# Substitutions in a minibinder against a DUF86 domain-containing protein

The target, a DUF86 domain-containing protein: MDREKIIKILSDIDKYLKDLEGRKIVSLGDLRNLEKYYACSMILFSLLNRVIDLGQEIVISKKFGMPSSYKDIFRLLYERRIVNKKNFEGLKKFVDLRNALSHEYYRADEKKIFDALQEIEQVEKFVSEAKNFLKKN

The starting 64-residue minibinder: SRPMRFMNVAIFILGPEDLVGFLRRIIPRARARVTGRNLETTRAFVRQARRVIAESEREIAAAQ

Predicted complex (target, then binder):
Amino acid sequence: MDREKIIKILSDIDKYLKDLEGRKIVSLGDLRNLEKYYACSMILFSLLNRVIDLGQEIVISKKFGMPSSYKDIFRLLYERRIVNKKNFEGLKKFVDLRNALSHEYYRADEKKIFDALQEIEQVEKFVSEAKNFLKKN
Amino acid sequence: SRPMRFMNVAIFILGPEDLVGFLRRIIPRARARVTGRNLETTRAFVRQARRVIAESEREIAAAQ
Repeated sequence: MDREKIIKILSDIDKYLKDLEGRKIVSLGDLRNLEKYYACSMILFSLLNRVIDLGQEIVISKKFGMPSSYKDIFRLLYERRIVNKKNFEGLKKFVDLRNALSHEYYRADEKKIFDALQEIEQVEKFVSEAKNFLKKN
Repeated sequence: SRPMRFMNVAIFILGPEDLVGFLRRIIPRARARVTGRNLETTRAFVRQARRVIAESEREIAAAQ
């Protein structure tokens, strides 16, 4: 296991979560401001890529299987009881959001982004469970 | 700061013996990458890493 790589991924996630919190998006109306919209979208895209990277690194290094998709990463973690059912379902929705945020000409719906922000605790829960797993294993 | 976040994650993930070994390997690499733009940040990182090493070594000794 490359511990330096995992430590860097976790550090980046912590930074992006704090950056996102610092944008203070408290209503859908905040995302109608173009500057806030693009800053939030950029931070969220970067965060979700690191979340996928974290899951991938655990699955591969612990030999839980060969994931066939980003969602499959989180299915393998769910089967190993690293994430519970609710967290797994939430993480799948975040994979869908990450894909939507990757499009240059398709603007992700402000409501979709705002709803994801209201569920950000699912990302925080995954990171916490991953850190606890890595400490013990 | 980014270097301090990295340190805090390492402290959480690694036990004291592994942490000492890890930080001792990282310090020379951080020094090798010093620039005028990152000099103060690198100095702060190295100082904190040395404090963490010293604390971890005391913890190892106390467990024996």

The target site is helical, with hydrophobic Ile7 and Leu10 bordered by Ser11 and charged residues including Arg3, Glu4, Lys8, Asp12, Lys15, Lys131 and Lys135. The binder meets it with helix 1, the following loop and helix 2.

All structures and outcomes here are computed predictions about the interface, not measurements. Each mutant is built on and compared with the working design, meaning the best so far, initially the starting sequence.

## Ala10→Ile/Phe12→Tyr

In this binder, Ala10→Ile/Phe12→Tyr is predicted to reduce binding. On binder helix 1, Ala10 sits against target Ile7, and Phe12 against target Lys131 and Lys135. The mutant has no reliable placement, so neither the added bulk nor the hydroxyl can be singled out.

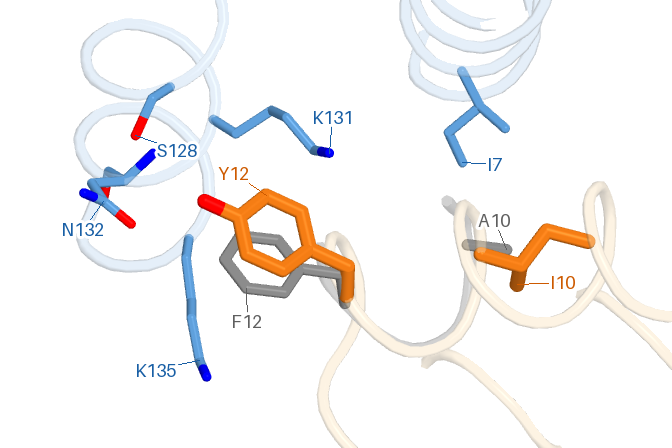
Ala10→Ile/Phe12→Tyr laid onto the earlier pose, with old side chains gray, new ones orange, and target residues, including Ile7, Lys131 and Lys135, blue. Throughout, dashed lines are the polar contacts of just the one model drawn; the discussion ignores those that don't recur across predictions.

## Val9→Lys

Note on Val9→Lys: predicted binding goes down. Binder Val9, in helix 1, nestles against target Ile7, Leu10 and Ser11. The mutant's pose is uncertain, but burying a charge in that largely greasy patch is probably costly.

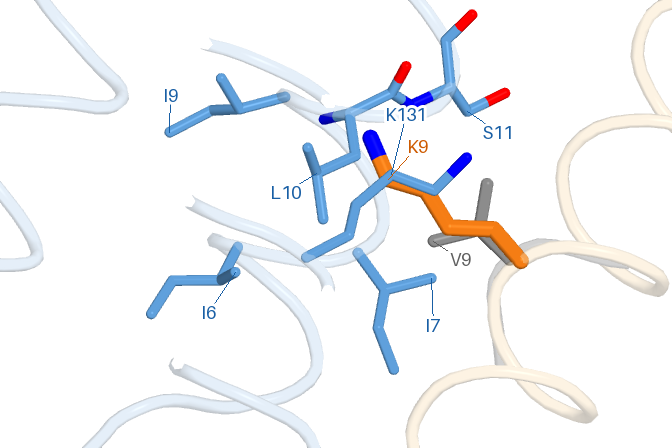
Val9→Lys overlaid on the earlier pose, near target Ile7, Leu10 and Ser11.

## Arg5→Trp/Phe12→Trp

So here's the deal with Arg5→Trp/Phe12→Trp: it is expected to bind the target worse. Binder Arg5, in helix 1, lies along target Ser11 and Lys15 and forms a salt bridge with target Asp14. Tryptophan cannot supply that charge, though with paired substitutions and no dependable pose, the cause stays open.

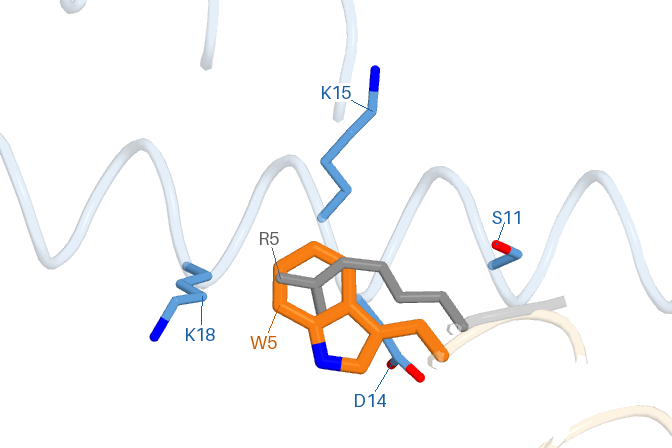
Arg5→Trp beside target Ser11, Asp14, Lys15 and Lys18.

## Val9→Ala/Ala10→Val

Here, Val9→Ala/Ala10→Val reduces modelled binding. Both original residues touch target Ile7. Shrinking one could leave a gap and enlarging the other could crowd the helix, but no trustworthy pose emerges to show either.

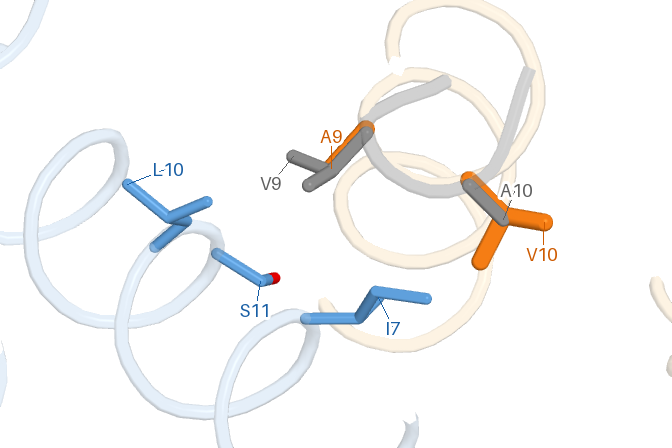
Val9→Ala/Ala10→Val superimposed on the earlier pose, with target Ile7, Leu10 and Ser11.

## Val9→Thr

With Val9→Thr, computed binding goes down. Threonine keeps valine's branched shape but swaps a methyl for a hydroxyl. Its contacts are unresolved, yet the result suggests that target Ile7 and Leu10 prefer a nonpolar partner, consistent with the lysine mutant.

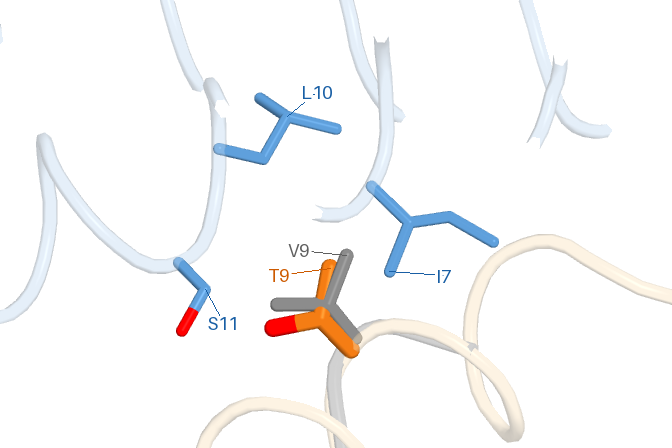
Val9→Thr next to target Ile7, Leu10 and Ser11.

## Phe12→Gly/Leu14→Val

The Phe12→Gly/Leu14→Val mutant is predicted to bind worse. Leu14, in the binder's loop, rests on target Arg3 and Ile7. Valine has less reach, and glycine may loosen helix 1, but both ideas are guesses without a credible pose.

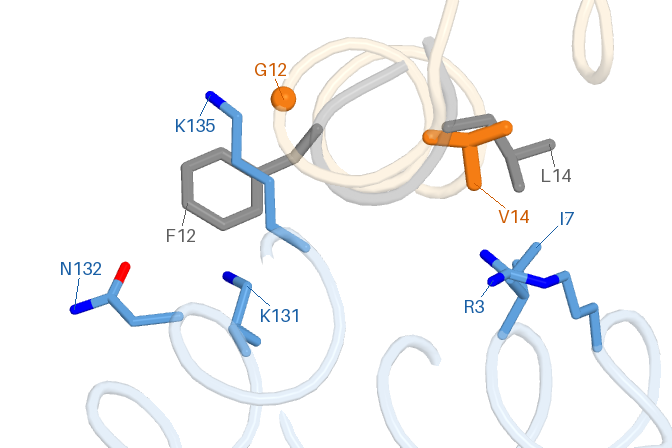
Phe12→Gly/Leu14→Val laid onto the earlier pose, near target Arg3, Ile7, Lys131 and Lys135.

## Ala10→Met/Ile26→Arg

In this binder, Ala10→Met/Ile26→Arg lowers expected binding. Binder Ile26, in helix 2, only grazes target Glu4, while binder Ala10 meets target Ile7 directly. Methionine might crowd that spot, although the mutant cannot be placed with confidence.

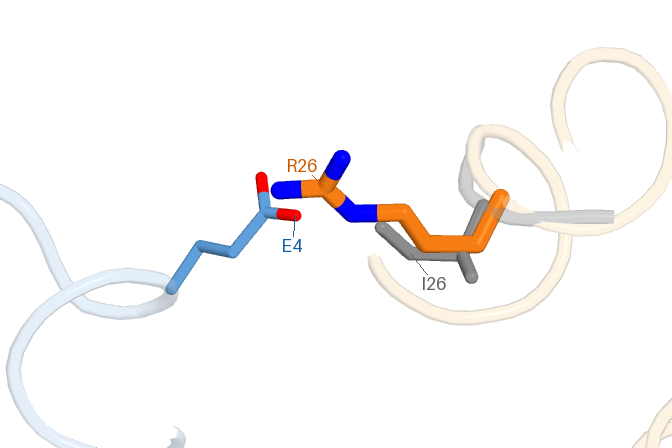
Ile26→Arg overlaid on the earlier pose, beside target Glu4.

## Ile13→Gln/Phe22→Leu

Note on Ile13→Gln/Phe22→Leu: predicted binding goes down. Binder Ile13, in helix 1, leans on target Leu10 and Lys131, and binder Phe22, in helix 2, covers target Glu4 and Ile7. Either added polarity or the lost ring could thin the hydrophobic contact, but the mutant's pose is too uncertain to tell.

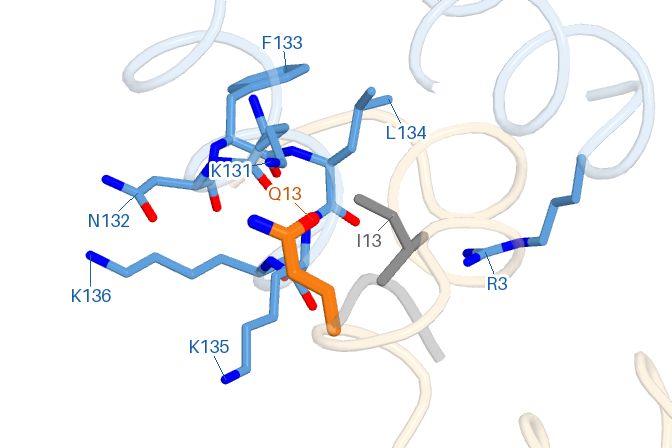
Ile13→Gln superimposed on the earlier pose, near target Arg3, Lys131, Leu134 and Lys135.

## Ile26→Arg

So here's the deal with Ile26→Arg alone: it is predicted to bind about the same, and is not kept. Like isoleucine, the arginine hardly reaches target Glu4. Elsewhere, binder Arg25 gains a salt bridge to that glutamate and binder Ile13 picks up target Ile7, while binder Arg5 loses its bridge to target Asp14. The neutral result points toward methionine as the liability in Ala10→Met/Ile26→Arg.

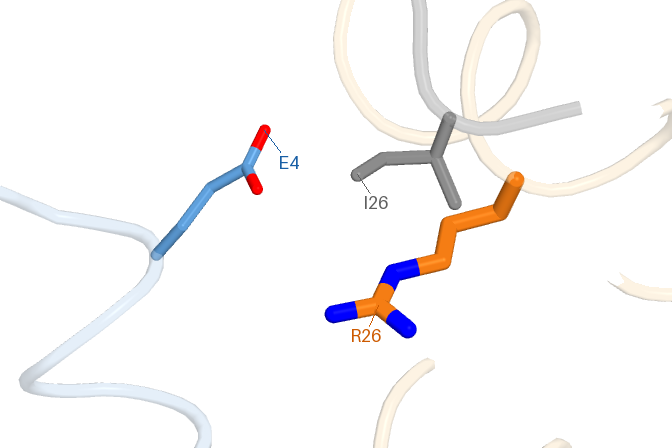
Ile26→Arg beside target Glu4.

## Ala10→Asp

In this binder, Ala10→Asp leaves modelled binding about unchanged. The pose is different, however: where alanine touched target Ile7, aspartate forms a salt bridge with target Lys15 and a backbone hydrogen bond with target Tyr16. That says little about tolerance for charge in the original arrangement, and the working design keeps alanine.

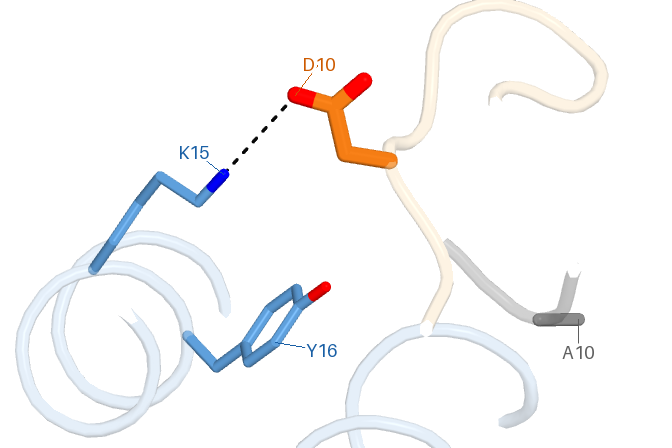
Ala10→Asp with the old binder laid onto the new pose, near target Lys15 and Tyr16.

## Phe6→Met

Note on Phe6→Met: predicted binding goes up sharply. Both side chains lie against target Ile7 and Lys8 from binder helix 1, but the backbone hydrogen bond to target Ser11 disappears. Binder Ile13 trades target Leu10 for Ile7, and binder Arg5 loses its bridge to target Asp14. These contacts don't explain so large a gain, though flexible methionine may fit the surface better than a rigid ring. This mutant becomes the working design.

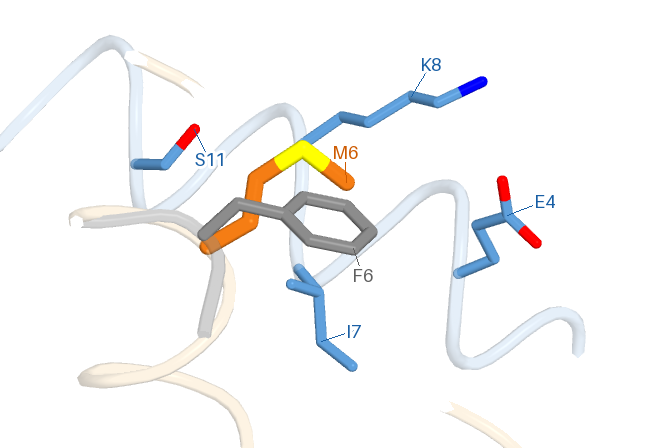
Phe6→Met among target Glu4, Ile7, Lys8 and Ser11.

## Phe12→Glu/Leu14→Ala

The Phe12→Glu/Leu14→Ala mutant is expected to bind far worse. Glutamate adds a salt bridge to target Lys131, but alanine gives up leucine's hold on target Arg3 and Ile7. The pose shifts, parting binder Arg2 from target Asp12 and binder Met6 from target Lys8. Lost loop packing plausibly outweighs the new charge pair, although neither substitution is tested alone.

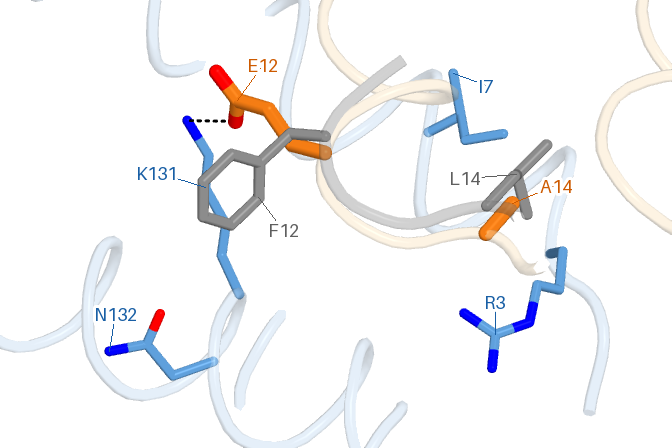
Phe12→Glu/Leu14→Ala with target Arg3, Ile7, Lys131 and Asn132.

## Arg2→Glu

In this binder, Arg2→Glu boosts predicted binding. Arg2, early in binder helix 1, pairs with target Asp12 but sits near the like charge of target Arg50. Glutamate instead rests against target Lys8 and forms a salt bridge with it, which seems to more than offset having target Asp12 nearby. Glu2 joins Met6 in the working design.

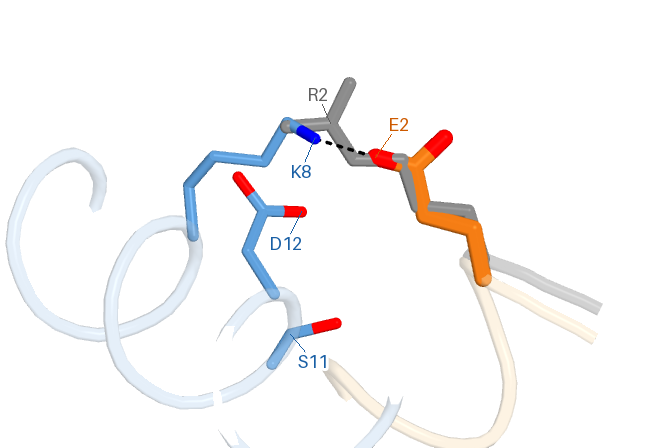
Arg2→Glu near target Lys8, Ser11 and Asp12.

## Ile13→Val

With Ile13→Val, computed binding goes down. Valine still touches target Ile7 and Lys131 but lacks the backbone hydrogen bond to target Arg3. Binder Val9 gains contact with target Ser11, while binder Arg5 loses its hydrogen bond to that serine's backbone and binder Phe12 leaves target Lys135. Isoleucine's extra carbon may help seat the helix.

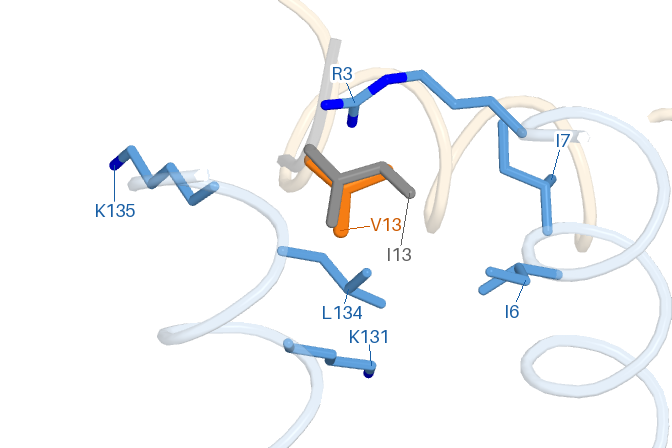
Ile13→Val among target Arg3, Ile7, Lys131 and Leu134.

## Arg5→Val/Leu14→Trp

So here's the deal with Arg5→Val/Leu14→Trp: it is predicted to bind much worse. In the working design, binder Arg5 reaches target Lys15 and the Ser11 backbone, and binder Leu14 covers target Arg3 and Ile7. Valine may be too short or tryptophan too bulky, but there is no reliable pose to check.

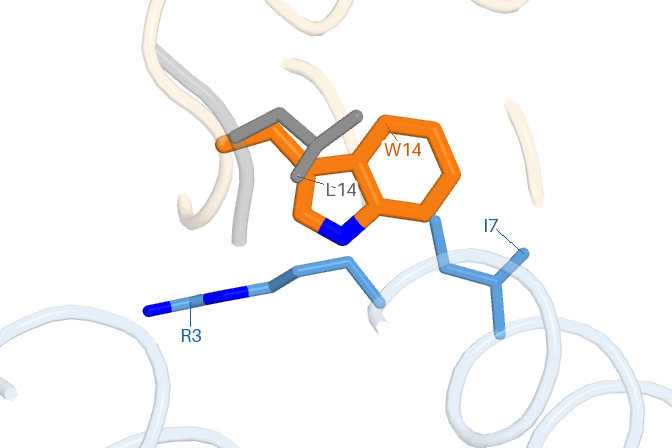
Leu14→Trp overlaid on the earlier pose, beside target Arg3 and Ile7.

## Arg29→Ala

Here, Arg29→Ala reduces modelled binding. Arg29, on binder helix 2, forms a salt bridge with target Glu4, whereas alanine makes no lasting contact with the target. Losing that charge pair is the likely cost.

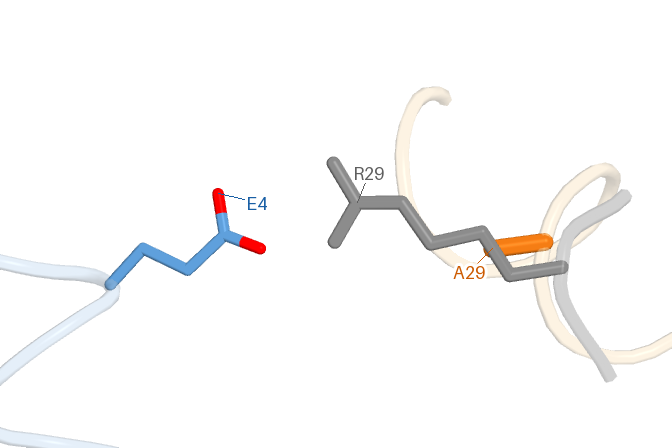
Arg29→Ala opposite target Glu4.

## Phe12→Ser/Ile26→Gln

Note on Phe12→Ser/Ile26→Gln: predicted binding goes up, and both substitutions are carried forward. Serine only brushes target Lys131 and Lys135, where phenylalanine lay against them, and glutamine stays as marginal to target Glu4 as isoleucine was. Binder Arg5 also loses its hydrogen bond to target Ser11, so the contacts don't account for the gain. Polar side chains may suit these edge positions, but neither substitution can take the credit alone.

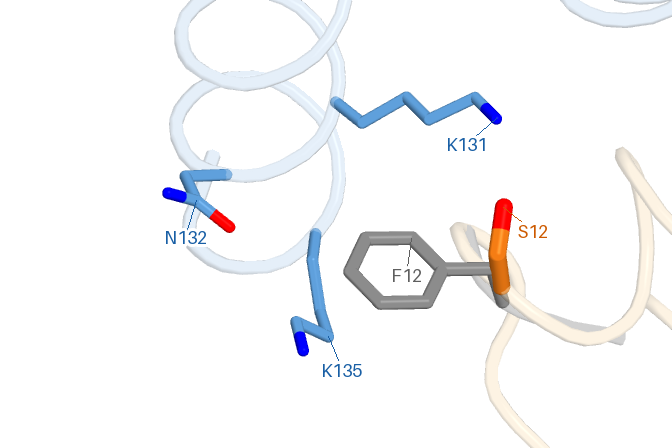
Phe12→Ser near target Lys131, Asn132 and Lys135.

## Arg2→Glu/Phe6→Met/Phe12→Ser/Ile26→Gln together

The best design overall carries these four substitutions. It has a confidently modelled interface and is predicted to bind far better than the start.

Its sequence: SEPMRMMNVAISILGPEDLVGFLRRQIPRARARVTGRNLETTRAFVRQARRVIAESEREIAAAQ

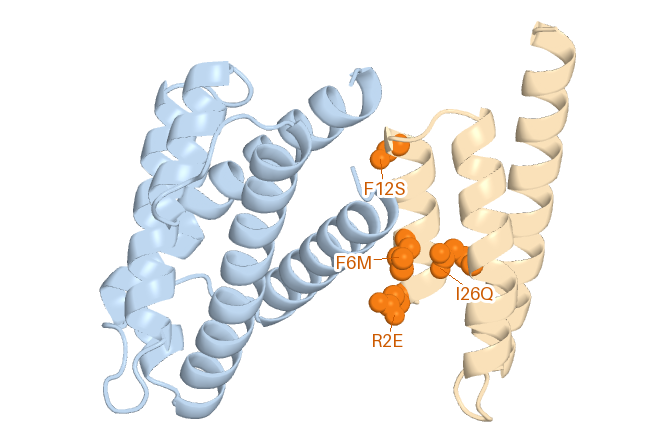
The whole final complex, target pale blue and binder pale orange, with the side chains that differ from the start as orange spheres.

## What this target wants from a binder

The predictions favor a nonpolar cluster around target Ile7, built from binder Met6, Val9, Ile13, Leu14 and Phe22. Single substitutions support methionine over phenylalanine at position 6, valine over threonine or lysine at 9, and isoleucine over valine at 13. Leucine at 14 and alanine at 10 look worth keeping too, though that evidence comes from paired substitutions.

Around the cluster, they favor complementary charges: binder Glu2 against target Lys8, and binder Arg25 and Arg29 against target Glu4. Binder Arg5 stays alongside target Lys15, and binder positions 12 and 26 do well together as neutral polar residues.

The changes they disfavor are polarity at binder position 9, bulkier hydrophobic residues at 10, shortening 13, resizing 14 and removing Arg29. A new salt bridge at the edge should not be expected to pay for packing lost around target Ile7.